Nanobody mutants at a helical site on a DUF2524 family protein

A methionine sits among leucines and an isoleucine, beside a run of acidic side chains, on a helical face of the target, a DUF2524 family protein from Bacillaceae. The binder is a nanobody (VHH). All structures and changes in binding described here are computed predictions, untested by experiment.

Target sequence: MVTNNELEHFLNKVQSVVDQGLDELLETKMIRENDPSDYSYIQFQLHELVEESDQLMKKFPDQHEQLSDVQQKIKEIQEVMVKGIF

Starting nanobody: QVQLQESGGGLVQTGGSLRLSCKASGRGLILRIVAWSRQAPGKQREFVASIRVSTGSTYYSGSVKGRFTVSRDNAKETVYLQMNDLKPEDSAVYYCAAPYVDSSLTVYSVKEYWGRGTQVTVSS

Predicted starting complex, target first:
């Protein structure tokens, strides 16, 4: 229960940052029509979550596969935010 | 596939009001943003207003702020543009659009669904 609460809190934090980043990306696209945007704050938050996922993998080795999948999803969102991959 | 359909355009006198509707239908994608844009003859298409569907948070271009209001219904299937204090320079074809991230290939991109547009004409 306690371990599940810590993981659940982390996953909710990831979802919140991802949702905010996607909303900002898509809204900026409509306002500026293909203008580059500066997502440095969201990218910083996503980077910190990747580091936290590494720490959680060490603390909870039995959760390694789930945390690795989350880490991959974060990296995919970071790629979407980079102009020129589109 | 999402389909967008605008309605509510027409002819109105200066100072009048119109309410446009954008109905989204289809399956497979969750709409995050719905935006209104407009294009007058001989001009480039311009952003008018947007709403974040999940939160109801809105954003307006400077030319319409204070006169136009974007909103959504409870089911989040219809987005409205209430246009008050209309001016001749507001005459245009109004489009609704919904951007999305296309990840069906190895290259991610931002694409958009667009409606067919509805004409708004404001007479002097």

Numbering is sequential along each chain and follows no antibody scheme. Initially that methionine, target Met30, is surrounded by nanobody Ala35, Phe47, Pro99, Glu112 and Trp114. Nanobody Arg32 pairs with target Asp19 and Asp23, nanobody Arg52 pairs with target Glu27, and CDR3 reaches across to target Glu76 and Val80. Each mutant is made from the best nanobody so far, called the incumbent, and compared with it.

1. With Ile33→Val in CDR1 and Pro99→Gly and Tyr108→Lys in CDR3, the modelled interface improves. Val33 lies against target Leu26, Glu27 and now Met30. Gly99 only grazes target Leu26 and Met30, where proline rested, and Lys108 gives up the tyrosine's contacts with target Glu76 and Val80. The pose shifts, bringing nanobody Val107 onto target Val80 and Phe86. This reseating may explain the gain, though no single mutation can be credited. All three are carried forward.

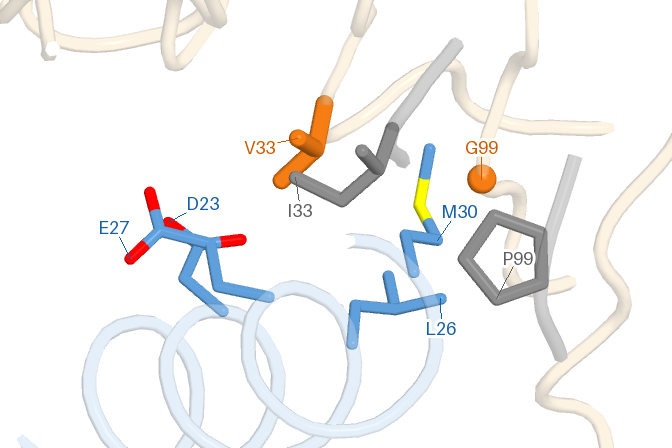
Ile33→Val and Pro99→Gly beside target Asp23, Leu26, Glu27 and Met30, with old side chains gray, new ones orange and target residues blue. In every panel, a dashed line is a polar contact in that particular model; only those that persist from model to model count as bonds in the text.

2. Ser54→Lys and Tyr59→Ser, both in CDR2, improve the modelled interface. Ser54 scarcely reached target Asp23, whereas the longer, positive lysine forms a salt bridge with target Asp19. Position 59 has no lasting contact before or after. The added charge pair is the likelier cause, although it is not tested alone, and both mutations join the incumbent.

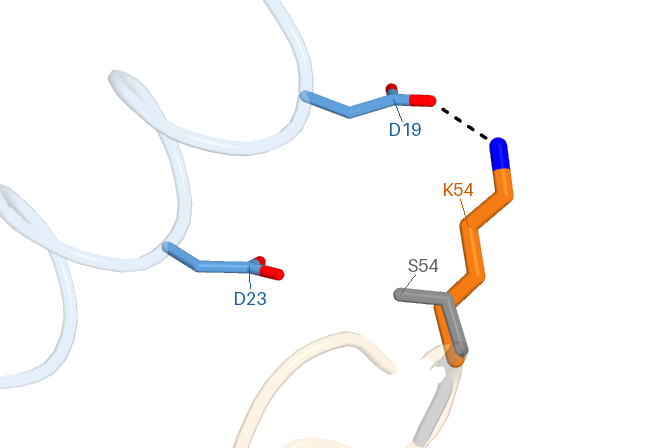
Ser54→Lys with target Asp19 and Asp23.

3. After Tyr100→Arg in CDR3, the modelled interface deteriorates sharply. Either side chain merely brushes target Leu26, and nanobody Arg52 loses its close packing with target Glu27. These small differences hardly explain so large a loss; a charge here may disturb the conformation of the loop. Tyr100 stays.

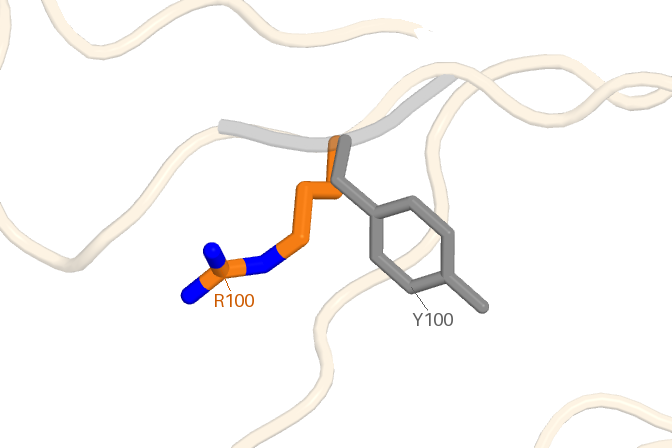
Tyr100→Arg, with no target residue near enough to draw.

4. Ser104→Arg in CDR3 makes the modelled interface deteriorate. The backbone hydrogen bond with target Lys73 gives way to one with target Gln15, against which the arginine also rests. Nanobody Val107 gains target Leu22, but both it and nanobody Val110 lose target Phe86. In this incumbent, the new attachment seems to draw the loop into a less favorable position, and the mutation is dropped.

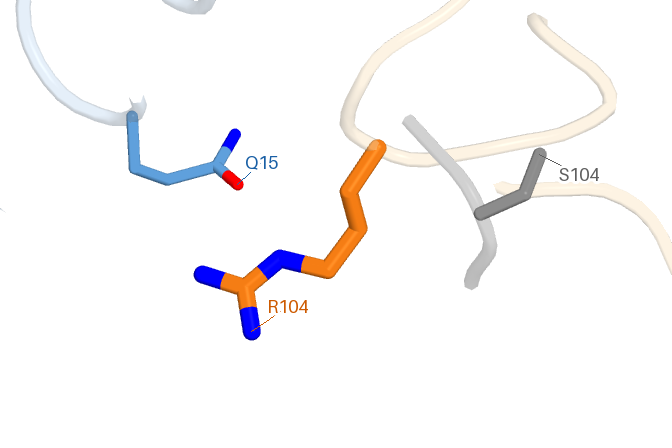
Ser104→Arg with target Gln15.

5. When Ser50→Gly in CDR2 is combined with Val101→Leu and Ser104→Glu in CDR3, the modelled interface deteriorates. Position 50 remains marginal and the longer Leu101 settles on target Leu22, but Glu104 lacks the bond to target Lys73. Despite some new contacts elsewhere, nanobody Arg32, Val33 and Arg52 lose packing around target Asp19 and Asp23. An extra carboxylate may suit this acidic site poorly, though the effects cannot be separated. The incumbent stands.

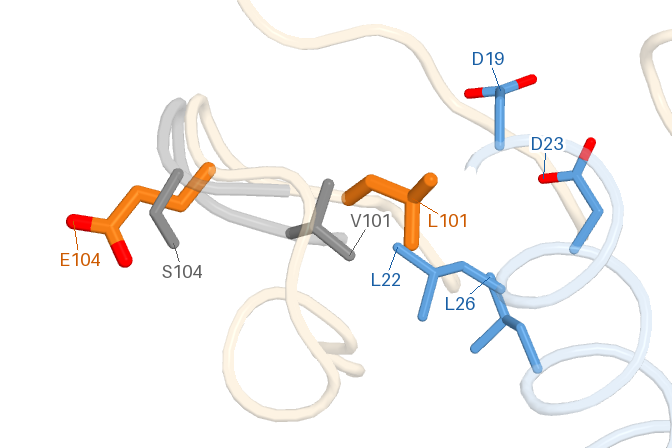
Val101→Leu and Ser104→Glu with target Asp19, Leu22, Asp23 and Leu26.

6. Arg52→Ser in CDR2 causes a large deterioration of the modelled interface. The arginine lay along target Asp23 and Glu27 and formed salt bridges with target Glu24 and Glu27; serine, short and neutral, holds none of them. CDR3 also loses contact with target Lys73 and Phe86, suggesting that Arg52 helps to position the whole nanobody. It is retained.

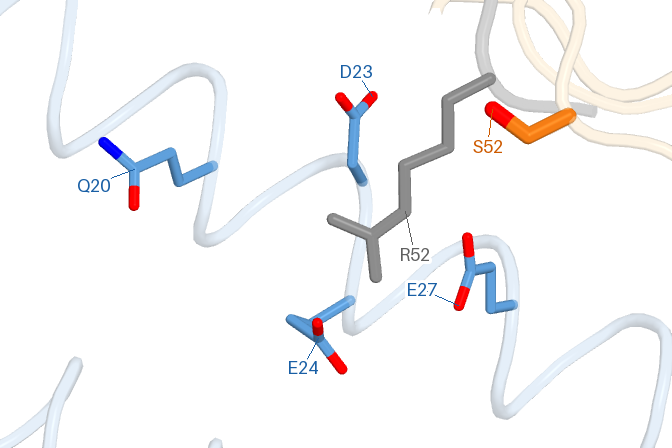
Arg52→Ser with target Gln20, Asp23, Glu24 and Glu27.

7. Tyr100→Leu leaves the modelled interface essentially unchanged. The tyrosine's faint contact with target Leu26 disappears. Elsewhere, nanobody Leu105 meets target Leu22 and nanobody Glu112 pairs with target Lys29, while nanobody Arg52 fits less closely against target Glu27. An uncharged, hydrophobic replacement appears tolerable here, but it does not displace the incumbent.

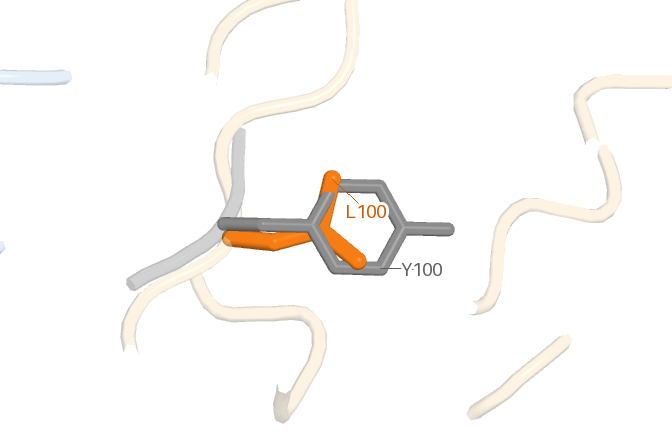
Tyr100→Leu, with no target residue within drawing range.

8. With Val34→Met in CDR1 and Ala98→Asp in CDR3, the modelled interface deteriorates severely. Both original residues only skimmed target Met30, and the mutant cannot be placed reliably on the target. Added bulk or charge at the base of these loops may upset the nanobody's own packing, but either mutation could be responsible. Neither is kept.

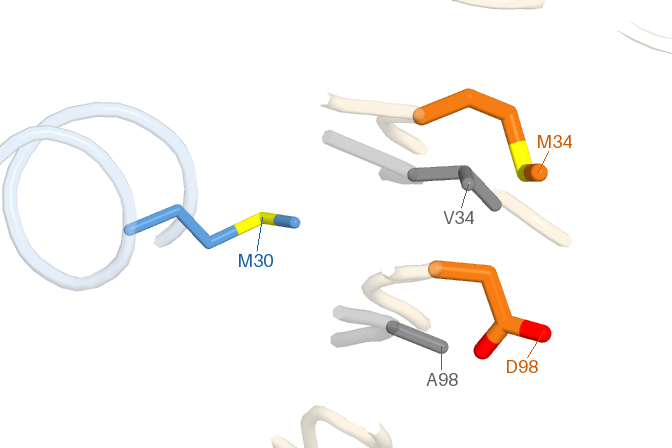
Val34→Met and Ala98→Asp with target Met30.

9. On Arg32→Asp in CDR1, the modelled interface deteriorates greatly. Arg32 made salt bridges with target Asp19 and Asp23, donated a hydrogen bond to the Asp19 backbone and leaned on target Leu26. The mutant has no dependable binding pose, plausibly because a negative charge now faces those aspartates and turns attraction into repulsion. Arg32 remains.

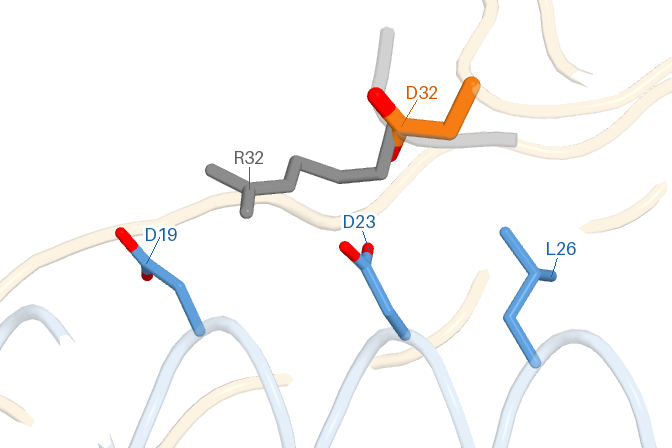
Arg32→Asp with target Asp19, Asp23 and Leu26.

10. Glu112→His in CDR3 makes no appreciable difference to the modelled interface. Histidine sits against target Lys29 and Met30 as glutamate did, and nanobody Ala35 picks up target Ile31. A negative charge therefore seems dispensable at this position, despite the nearby lysine. The incumbent keeps Glu112.

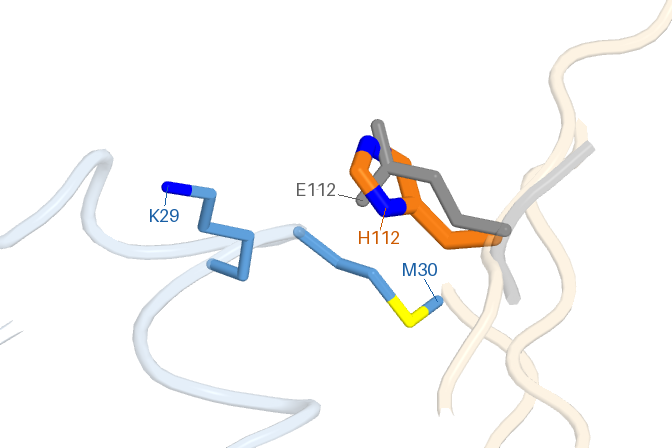
Glu112→His with target Lys29 and Met30.

11. Arg52→Asn, Ser104→Thr and Val107→Thr together make the modelled interface deteriorate markedly. Asn52 hydrogen-bonds to target Asp23 but cannot replace the salt bridges to target Glu24 and Glu27. Thr104 loses target Lys73. Val107 was seated on target Glu76, Val80 and Phe86, whereas the similarly sized but polar threonine only brushes Val80. Given mutant 6, losing the arginine could account for much of the damage. The mutant is set aside.

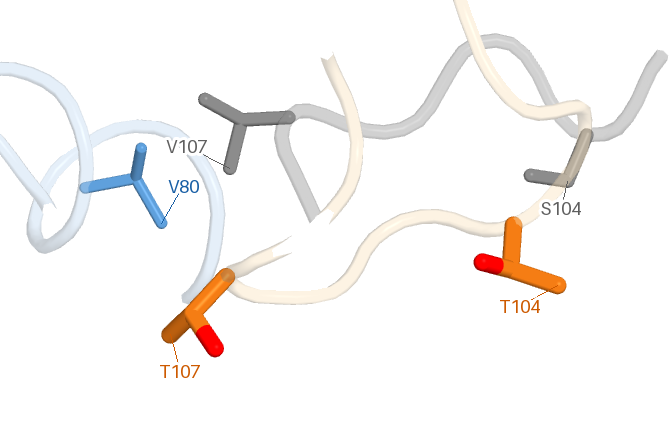
Val107→Thr and Ser104→Thr with target Val80, the old binder laid onto the new pose.

12. With Ala98→Asn and Gly99→Asn, the modelled interface deteriorates steeply, and no trustworthy pose emerges. The small original residues lay at the edge of contact, Ala98 with target Met30 and Gly99 with target Leu26 and Met30. Larger, polar amides probably fit poorly beside this hydrophobic patch or distort the start of CDR3. Both mutations are discarded.

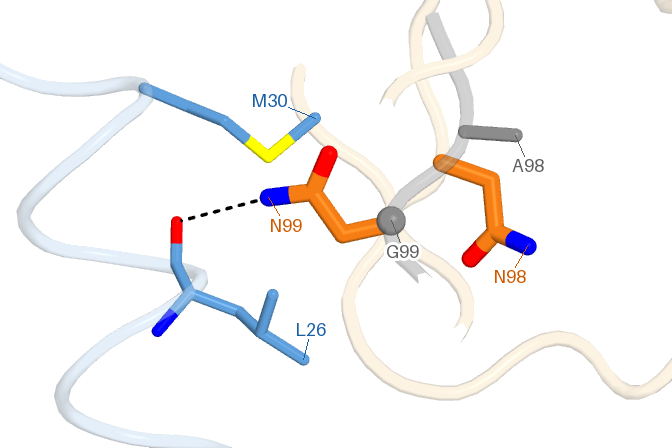
Ala98→Asn and Gly99→Asn with target Leu26 and Met30.

13. Tyr100→Phe improves the modelled interface. Only a hydroxyl is removed, and the residue stays in glancing contact with target Leu26, so the contacts do not explain the gain. Alongside the neutral result for leucine and the large loss with arginine, it hints that the loop prefers a nonpolar ring here. Phe100 enters the incumbent.

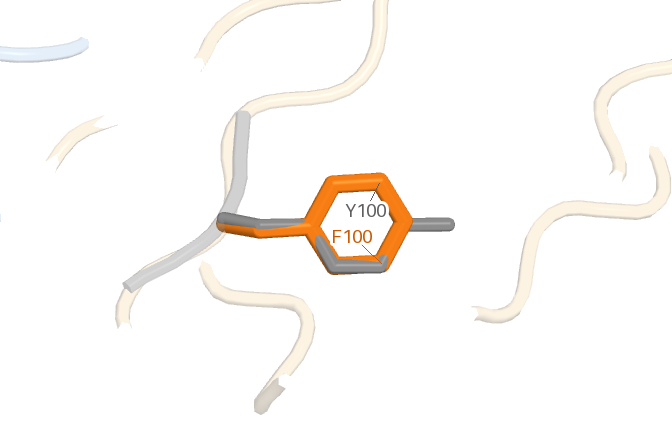
Tyr100→Phe, with no target residue close enough to show.

14. Following Leu105→Ser in CDR3, the modelled interface deteriorates. Leucine lightly touched target Val18, Asp19, Leu22 and Lys73, while serine has no persistent partner. The loop gains contacts with target Leu22, Leu25 and Ile77, but nanobody Val107 leaves target Val80 and Phe86. Even a loosely contacting hydrophobic residue may thus help to place its neighbors. Leu105 is kept.

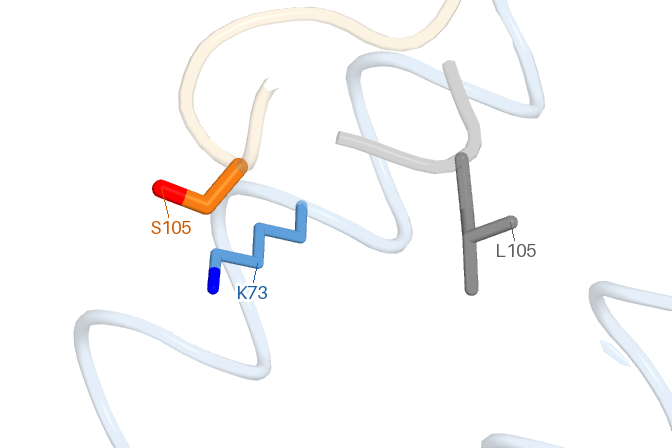
Leu105→Ser with target Lys73, the old binder laid onto the new pose.

15. Pairing Arg32→His with Arg52→Tyr makes the modelled interface deteriorate drastically. Between them, the arginines formed salt bridges with target Asp19, Asp23, Glu24 and Glu27, and the mutant finds no convincing pose. Largely neutral rings apparently cannot stand in for long, flexible, positive side chains along this acidic stripe. The incumbent is unchanged.

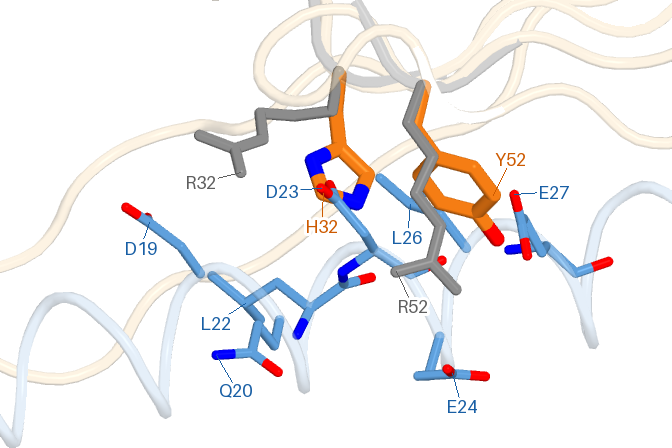
Arg32→His and Arg52→Tyr near target Asp19, Asp23, Glu24 and Glu27, the mutant laid onto the earlier design's pose.

16. With Gly99→Thr, the modelled interface deteriorates sharply. Threonine presses against target Leu26 and Met30, which glycine hardly reached, and nanobody Ser50 gains a hydrogen bond to target Glu27. However, nanobody Glu112 comes away from target Lys29 and Met30. The branched side chain may act as a wedge or restrict the backbone, outweighing the added contacts. Gly99 stays.

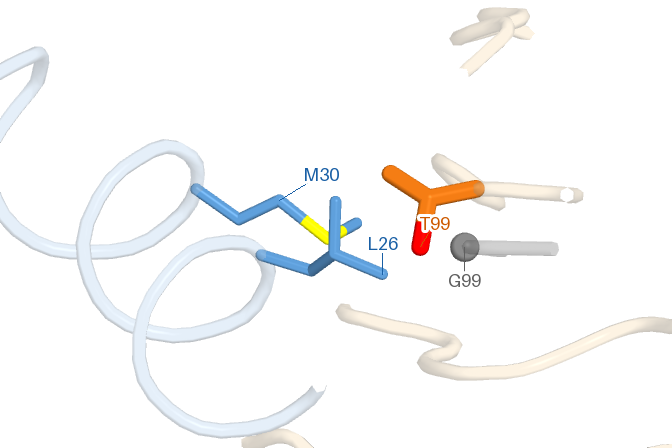
Gly99→Thr with target Leu26 and Met30.

17. Ser104→Arg, now made in the presence of Phe100, improves the modelled interface. Unlike in mutant 4, the arginine preserves the backbone hydrogen bond with target Lys73. Nanobody Val101 and Leu105 close onto target Leu22 and nanobody Lys54 onto target Asp19, although nanobody Val107 loses target Phe86. The two backgrounds differ only at position 100, suggesting that the effect of arginine depends on how the loop is set. This mutant becomes the incumbent.

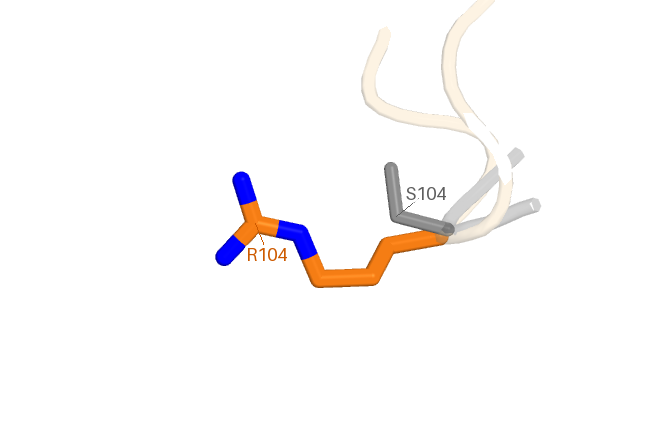
Ser104→Arg, with no target residue near enough to appear.

18. Ala98→Met with Arg104→Tyr brings a large deterioration of the modelled interface. Met98, for all its length, still only grazes target Met30. Tyr104 loses the bond to target Lys73, and nanobody Leu105 slips off target Leu22, while nanobody Val110 gains target Leu25. Crowding at the loop's base, release of its tip, or both could be responsible. Neither mutation is adopted.

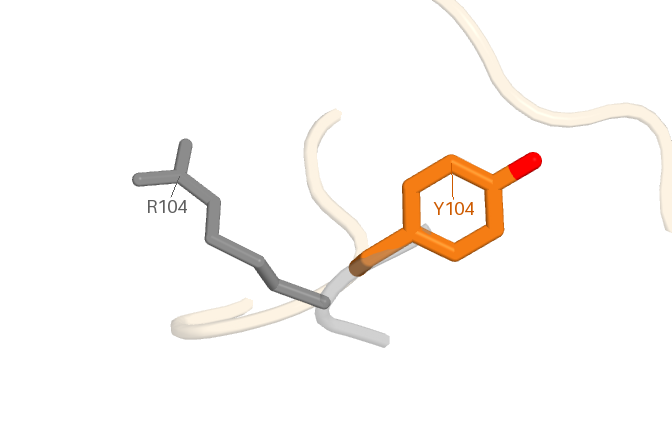
Arg104→Tyr, with no target residue close enough to draw.

19. With Arg32→Asn, Phe100→Tyr and Val107→Tyr, the modelled interface deteriorates severely, leaving no reliable pose. Asn32 lacks the charge that paired with target Asp19 and Asp23, and Tyr100 reverses an earlier gain. Tyr107 may be too large for the space valine filled among target Leu22, Glu76, Ile77 and Val80. Their individual shares are unknown, and the incumbent stands.

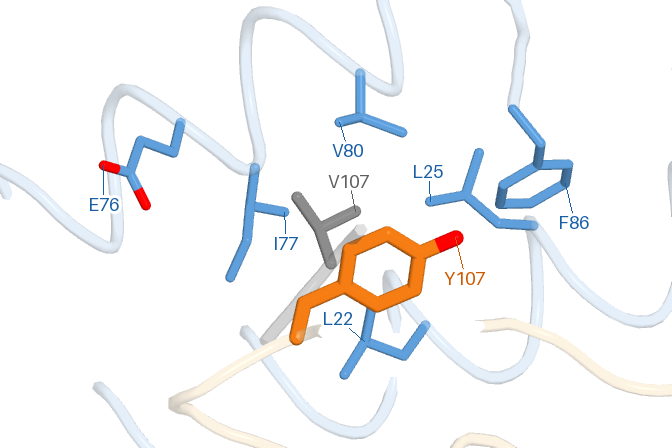
Val107→Tyr with target Leu22, Leu25, Glu76, Ile77, Val80 and Phe86.

The best design overall is mutant 17, which carries Ile33→Val, Ser54→Lys, Tyr59→Ser, Pro99→Gly, Tyr100→Phe, Ser104→Arg and Tyr108→Lys. Its modelled interface is greatly improved over the starting one and is predicted with confidence.

Final nanobody: QVQLQESGGGLVQTGGSLRLSCKASGRGLILRVVAWSRQAPGKQREFVASIRVKTGSTSYSGSVKGRFTVSRDNAKETVYLQMNDLKPEDSAVYYCAAGFVDSRLTVKSVKEYWGRGTQVTVSS

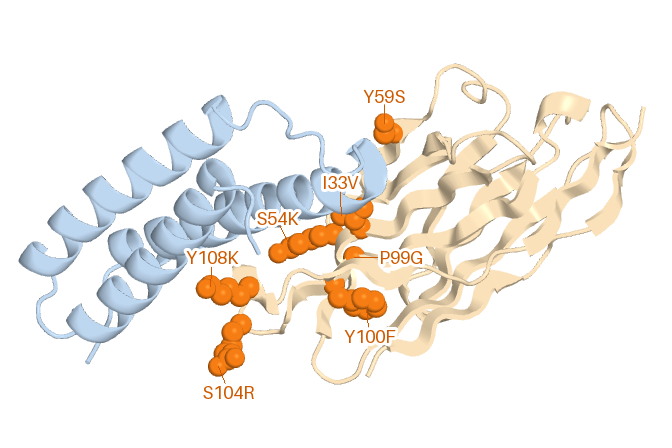
The whole final complex, with the target pale blue, the nanobody pale orange and side chains that differ from the start as orange spheres.

Against this target, the predictions favor above all long, positive side chains facing the acidic stripe of target Asp19, Asp23, Glu24 and Glu27. Nanobody Arg32 and Arg52 carry this interaction, with Lys54 adding to it, and every mutant that replaces either arginine fares far worse. Beside the stripe, the favored design uses modest aliphatic side chains: nanobody Val33 covers target Leu26 and Met30, nanobody Val110 meets target Leu26, and nanobody Val101, Leu105 and Val107 gather around target Leu22, with Val107 extending to target Ile77 and Val80.

Within CDR3, the predictions favor glycine at 99, phenylalanine at 100 and a residue at 104 that keeps the backbone hydrogen bond with target Lys73; arginine helps there only alongside Phe100. Position 112 accepts either glutamate or histidine against target Lys29 and Met30. Changes to avoid are an acid at 32, arginine at 100, threonine at 99 and serine at 105. Enlarging Ala98 or making Val107 polar or bulky also looks unfavorable, although that evidence comes only from combined mutations.